# Mutating a minibinder against a Rhizobium DUF6894 protein

The target was a DUF6894 domain-containing protein from an unclassified Rhizobium.

Target sequence: MTMFYFAEQDREGVVEPDIGFDLPDLQAAIDYARDALSDMALDGLPIGNGARYAVTVLGPDRSPIVMVSLRLSLEFCGGSKEHENRSNRDT

Starting binder sequence: DNMEIHVELDIDIGGESISIEVEQSVDDDGNAIISIRFDGNVYSFTVKPPENPIDYMKFLIKLLISLSDELIEKVAKFLKRRRRRRRQ

Modelled complex:
């Protein structure tokens, strides 16, 4: 068991950790960070283009070990009403 | 219609990055064509997307998360290999 800390980041900024979690190993810490990242992204929907979230796994001394980040991009090509492809003459 | 979605998960370890990328487009029948880029490989398949656009975004995020289990295991193995650089 090892103490890990997690710094969460979104567009609003970074939330520094108050408490740590005693976890079996680094893989468990990355799993935790991935789950936290998932919750941040799902809670943030619907989001425009370019949403980005990150969770940094910190060791017992609060030094960074690994960062897990998620980015979501949404692009509309041609819109539903103006559905004439700009390159439609390209056959 | 012509909506393209990109969702990417990255794990950064001391300047190296390992990622899963999911891209989606819609075919003429309204089915989602999903392309996954992972570990230098590309996998594609077709699914029937949820009707609600927000549920669709949740579906893609959850899909990426479910695939990330294997990514995390590969990262753990990768880190062990880096520590054993002196295998000569």
């Amino acid at each position: 068991m090892t103490m890990f800390y997690f710094a969460e980041q979104d567009r609003e900024g970074v939330v520094e950790p108050d408490i740590g979690f005693d976890l079996p190993d680094l893989q468990a810490a990355i799993d935790y960070a991935r789950d936290a990242l998932s919750d941040m992204a799902l809670d943030g929907l619907p989001i425009g283009n370019g949403a980005r979230y990150a969770v940094t796994v910190l060791g017992p001394d609060r030094s960074p070990i690994v960062m897990v980040s998620l980015r979501l991009s949404l692009e509309f090509c041609g819109g539903s009403k103006e559905h004439e492809n700009r390159s439609n003459r390209d056959t | 219609d012509n909506m393209e979605i990109h969702v990417e998960l990255d794990i950064d370890i001391g300047g190296e990055s390992i990622s899963i990328e999911v891209e989606q487009s819609v075919d003429d029948d309204g089915n989602a064509i999903i392309s996954i880029r992972f570990d230098g490989n590309v996998y594609s398949f077709t699914v029937k997307p949820p009707e609600n656009p927000i549920d669709y975004m949740k579906f893609l995020i959850k899909l990426l998360i479910s695939l990330s289990d294997e990514l995390i295991e590969k990262v753990a193995k990768f880190l062990k290999r880096r520590r054993r650089r002196r295998r000569q």

All structures and binding effects described here were inferred by computation rather than observed in experiments.

## Binder loops and the paired strand

The first design combined D1N and D28K, and in silico its affinity improved over the starting binder. Both positions lay in binder loops, and neither touched the target consistently before or after mutation. The pair made the binder less negative, but the contacts did not explain the gain. Both mutations were kept, and this design became the incumbent, the best so far.

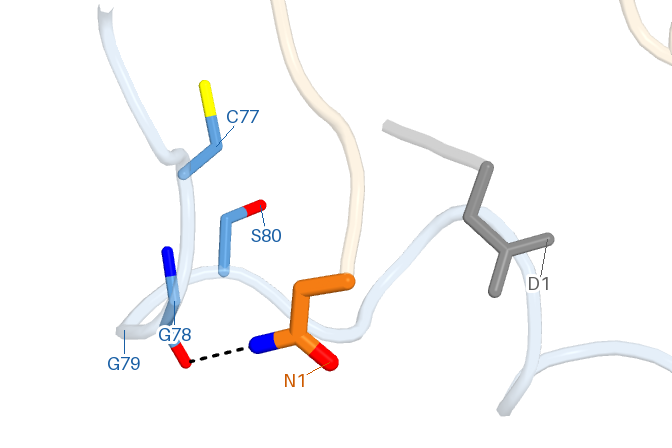
D1N near target C77, G78, G79 and S80, with the old binder overlaid on the new pose; the old side chain is gray, the new one orange and target residues blue. Each close-up shows one of several predicted models, with close polar atoms joined by dashes; the discussion ignores those that don't recur across predictions.

The design with E8K, K58R and S68A was predicted to bind far less avidly than the incumbent. On the binder's first strand, K8 kept the backbone hydrogen bond to target R71 but replaced a salt bridge with a pairing of like charges. In the binder helix, R58 still lay against target L42 and L45, while A68 lacked the hydroxyl that had bonded to target R34. Charge repulsion and the missing hydroxyl were both plausible costs, though they could not be separated. The mutations were dropped.

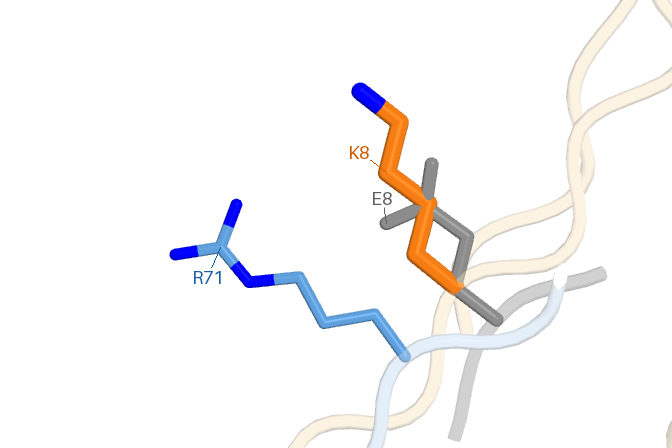
E8K beside target R71.

For E8P alone, the computed verdict was strongly destabilizing for binding. The variant could not be placed reliably on the target, so its contacts were unknown. Binder E8 had joined target R71 through both backbone and side chain. Proline has no amide hydrogen to donate and fits poorly within a paired strand, so it probably disrupted the pairing itself. E8 was retained.

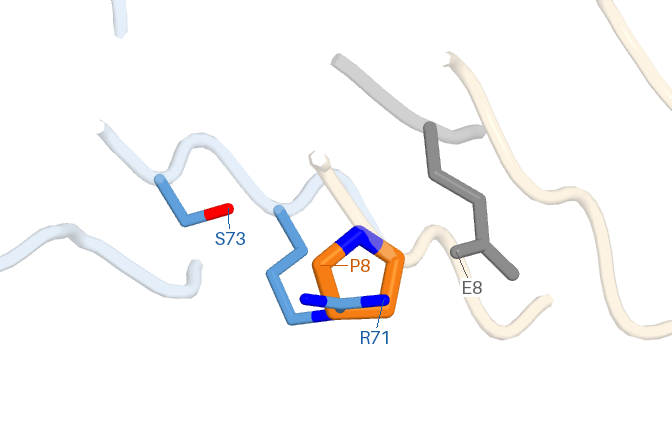
E8P with target R71 and S73, the variant overlaid on the earlier design's pose.

According to the structural model, K58V with V75F greatly decreased binding, and neither was kept. Again no trustworthy binding arrangement emerged. In the incumbent's helix, K58 had rested against target L42 and L45, and V75 had only grazed target I30. Valine has less reach than lysine and is less suited to helices, while phenylalanine may have been too bulky at position 75. Either could have been responsible.

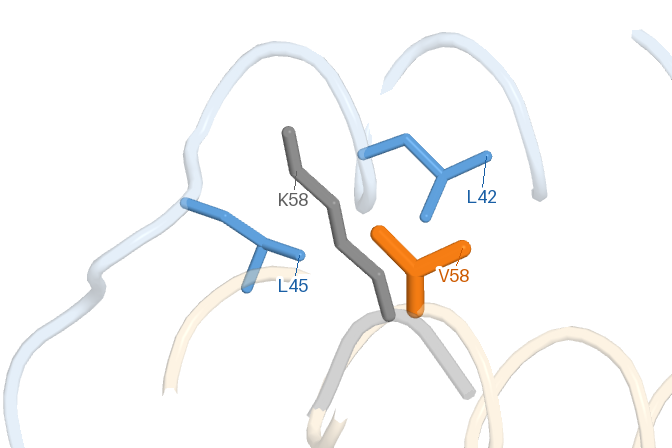
K58V beside target L42 and L45.

N2T brought no appreciable change from the incumbent in predicted binding. This binder loop residue hydrogen-bonded to target C77 through its backbone, which threonine did as well as asparagine. The side chain therefore seemed to matter little, and N2 stayed.

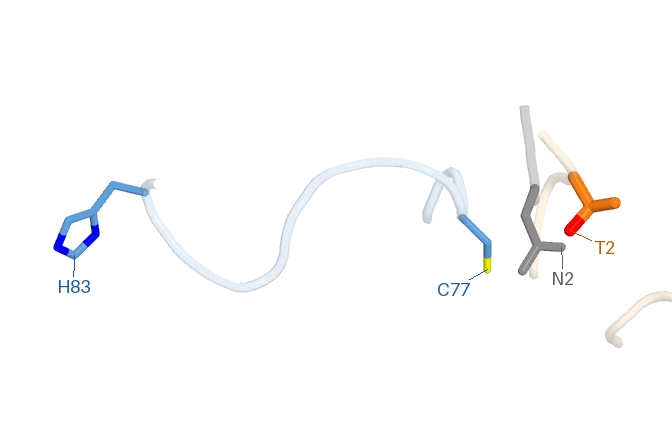
N2T near target C77 and H83.

With D10V and I65L, the modelled binder held the target less firmly. On the binder strand, V10 preserved the backbone bond to target S69. In the helix, L65 met target R34 and S38 just as isoleucine had. These unchanged contacts offered no explanation for the decline, and the pair was discarded.

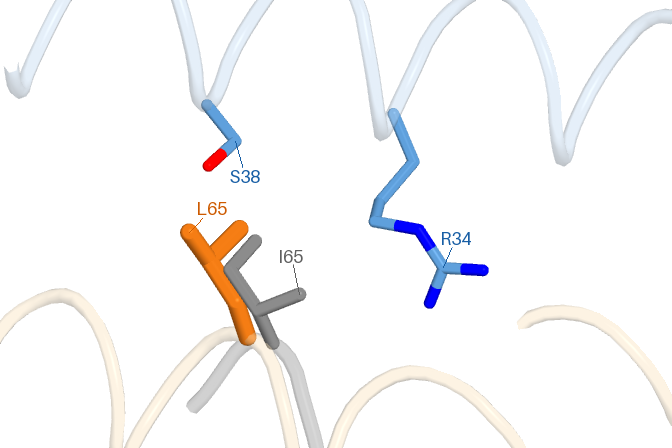
I65L beside target R34 and S38.

In silico, the I5L variant's affinity declined relative to the incumbent. Both side chains reached from the binder strand to target L74, so the contacts alone did not account for it. Isoleucine branches next to the backbone and favors strands more than leucine does, which may have made it the better fit. I5 was retained.

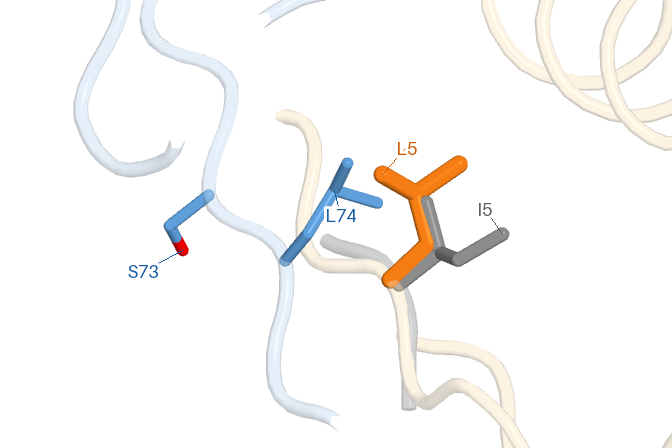
I5L beside target S73 and L74.

## The binder helix and the neighboring strand

The I72S design was expected to bind much less avidly than the incumbent and was rejected. Binder I72 had nestled against I30, D31 and R34 on the target helix. Serine gave up that packing and formed a hydrogen bond to R34 instead. One polar bond apparently could not make up for the nonpolar surface that isoleucine had buried.

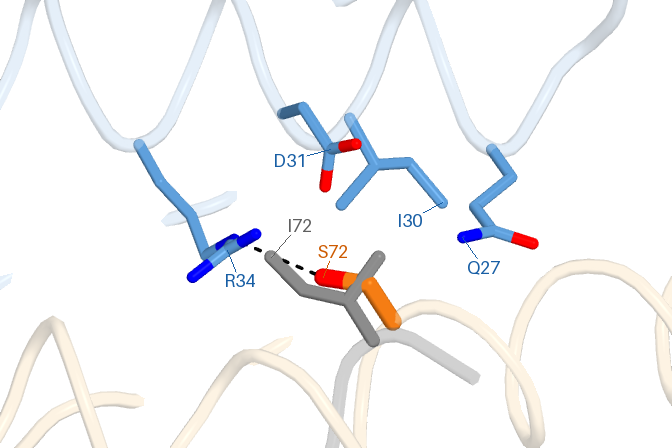
I72S among target Q27, I30, D31 and R34.

The combination of L9F and D12Y was computed to be neutral for binding. Binder L9 had touched target V68 and L70, whereas the phenylalanine kept V68, left L70 and reached R34 and L37 on the target helix. Y12 maintained the backbone bond to target M67 and added side-chain contact with it. The strand accommodated both rings without a net benefit, and the incumbent stood.

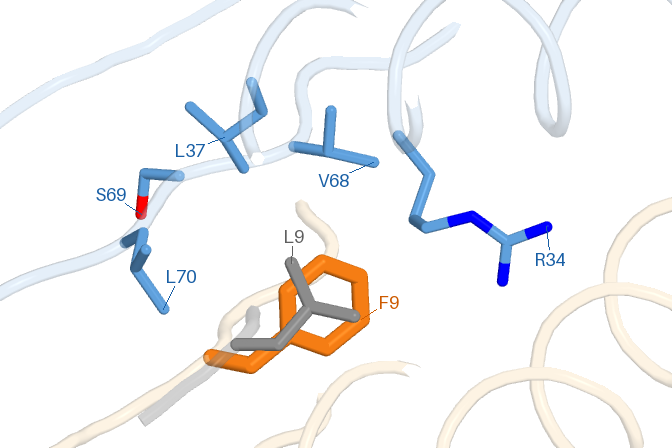
L9F among target R34, L37, V68, S69 and L70.

According to the structural model, I11F, I61R and L79F together sharply decreased binding. On the binder strand, F11 added target I30 to its contact with V68, and in the helix, F79 added target I65 to its contact with L26. Binder I61 had occupied a hydrophobic patch formed by target L42, L45 and L72. Arginine kept only L42, instead making a hydrogen bond to target S38 and a salt bridge to D39. Nearby, binder I54 lost target P46, and binder K58 lost L42 and L45.

This suggested that a charge at position 61 had loosened that end of the helix, although the two phenylalanines could also have contributed. None of the three was kept.

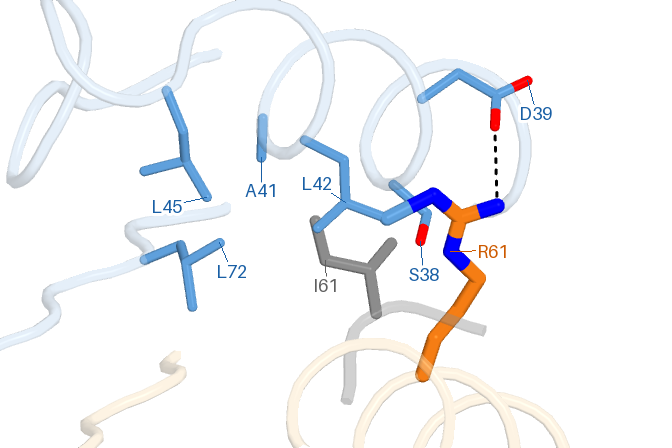
I61R among target S38, D39, A41, L42, L45 and L72.

I65Q left predicted binding essentially where the incumbent had it. Binder I65 had leaned on target R34 and S38. Glutamine stayed against R34, picked up a hydrogen bond involving the backbone there, and formed another with target D35. Polar surroundings probably allowed this exchange of packing for hydrogen bonds. I65 remained in place.

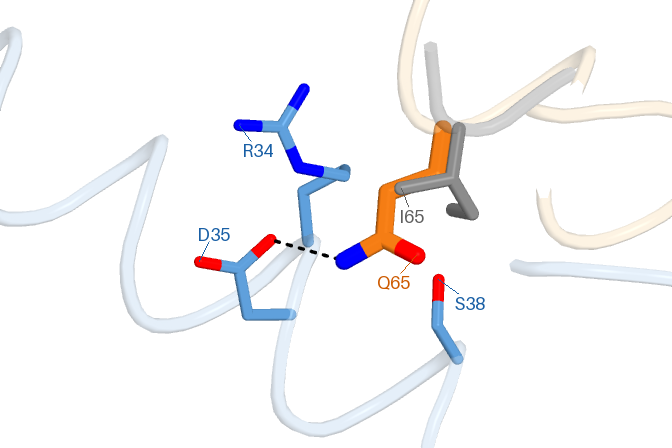
I65Q beside target R34, D35 and S38.

With A76M, the binder was predicted to hold the target more firmly. Alanine and methionine both touched target Q27 from the binder helix, but the longer, flexible side chain may have covered it more fully. Binder S68 also settled against target R34, while binder L9, I72 and L79 lost contact with target V68, D31 and L26, respectively. The contacts thus explained the gain only in part. A76M was carried forward in the new incumbent.

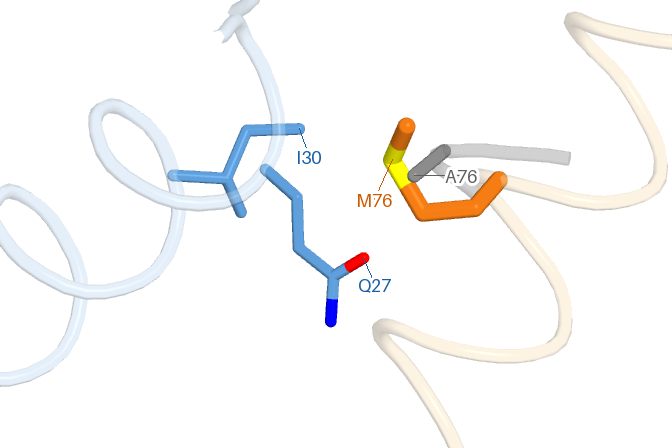
A76M beside target Q27 and I30.

In silico, the affinity of the design with N2S and E4N was on par with the incumbent. Binder positions 2 and 4 kept their backbone bonds to target C77 and E75. N4 removed a negative charge from beside E75, while S2 lost the asparagine's side-chain contact with C77. The effects were either small or offsetting, and neither mutation was adopted.

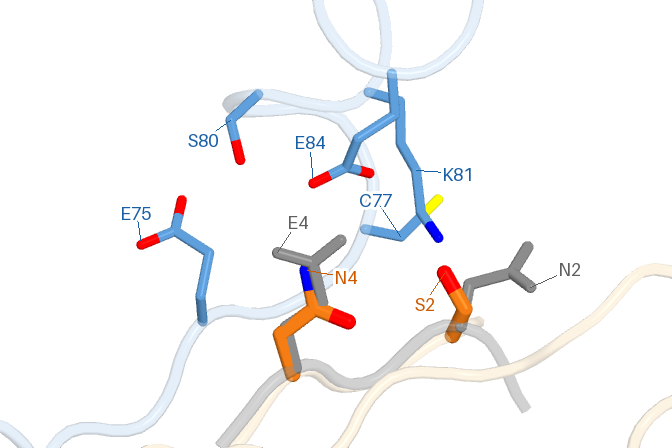
N2S and E4N near target E75, C77, S80, K81 and E84, with the old binder overlaid on the new pose.

The I72V design was predicted to bind far less avidly than the incumbent. Valine still reached target I30 and R34, but binder I65 and S68 no longer pressed against R34. Together with the serine result, this suggested that position 72 needed isoleucine's full bulk to seat the helix, as even one carbon fewer was costly. I72 was retained.

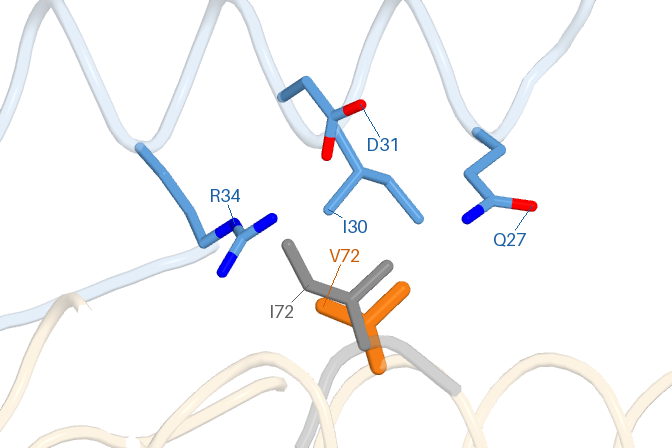
I72V among target Q27, I30, D31 and R34.

## The strand's side chains and the approach to the helix

For M3A, E8T and P50R together, the computed verdict was strongly destabilizing for binding. On the binder strand, A3 touched target L74 and F76 but offered far less surface than the methionine that had lain against F76. T8 kept the backbone bond to target R71 and lost the salt bridge. Binder loop position 50 made no lasting contact as either proline or arginine. This design alone could not assign the loss to one mutation, and it was set aside.

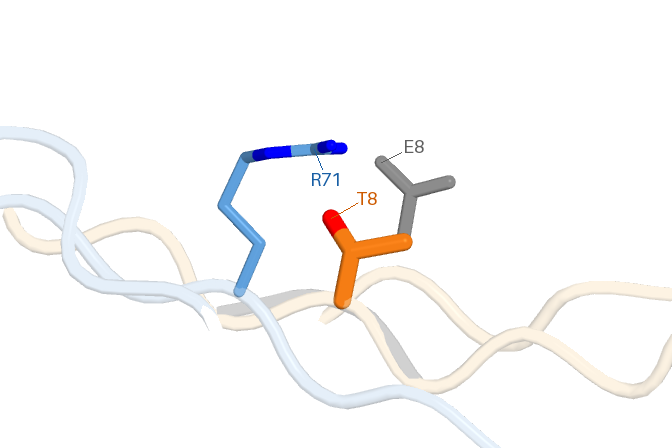
E8T beside target R71.

According to the structural model, E8T, P50R and K62R increased binding. T8 again bonded to target R71 through the backbone only, so the salt bridge was dispensable in this setting, perhaps because threonine suits a strand. R50 stayed clear of the target. In the binder helix, R62 touched target L42 as lysine had, and neighboring I61 gained contact with target L70.

No single mutation could be credited, and all three entered the new incumbent. Because the preceding design had shared E8T and P50R, suspicion for its loss fell on M3A.

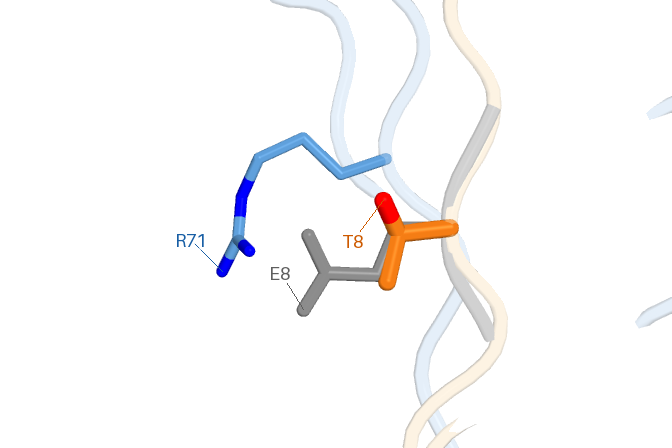
E8T and its neighbor on the target, R71.

N2T with M3A was a large regression from the incumbent in predicted binding, and both were dropped. Binder T2 kept the backbone bond to target C77, and A3 still touched target F76, while binder S68 eased away from target R34. Since N2T alone had been neutral in an earlier background, M3A was again the likely cause. Alanine probably covered too little of the F76 ring.

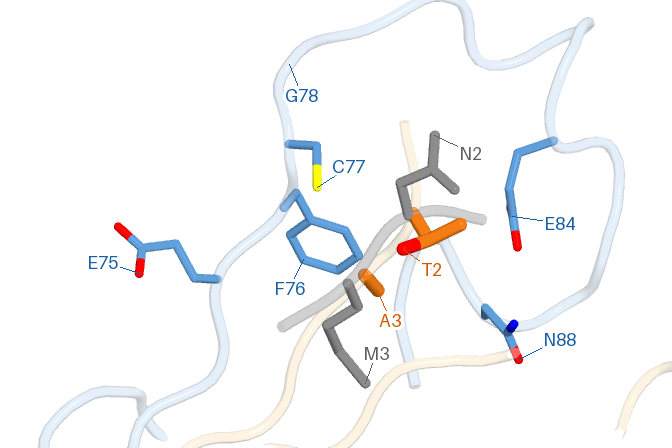
N2T and M3A near target E75, F76, C77, G78, E84 and N88.

## What the target wants from a binder

The best design overall carried D1N, E8T, D28K, P50R, K62R and A76M. It was predicted to bind far better than the starting binder, and its interface was modelled with confidence.

Final binder sequence: NNMEIHVTLDIDIGGESISIEVEQSVDKDGNAIISIRFDGNVYSFTVKPRENPIDYMKFLIRLLISLSDELIEKVMKFLKRRRRRRRQ

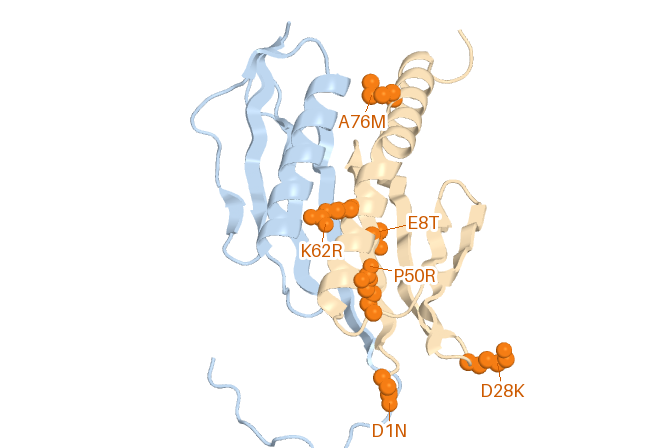
The whole final complex, with the target pale blue, the binder pale orange and side chains that differ from the start as orange spheres.

The predictions favored an unbroken strand pairing, with binder positions 2, 4, 6, 8, 10 and 12 bonded through the backbone to target C77, E75, S73, R71, S69 and M67. Several of these positions tolerated other side chains. Between them, hydrophobic residues met the target strand, notably a long methionine at 3 against F76 and isoleucine at 5 against L74.

On the binder helix, the predictions favored isoleucine at 72 against target I30 and methionine at 76 against Q27. The best design also kept nonpolar I54, M57 and I61 around target L45, long side chains at 58 and 62 over L42, and S68 and D69 as polar partners for R34. Position 65 accepted either isoleucine or glutamine.

The clearest things to avoid were proline at 8, leucine at 5, smaller residues at 72 and, very probably, alanine at 3. Lysine facing target R71 and arginine at 61 were also suspect, though each appeared only alongside other mutations.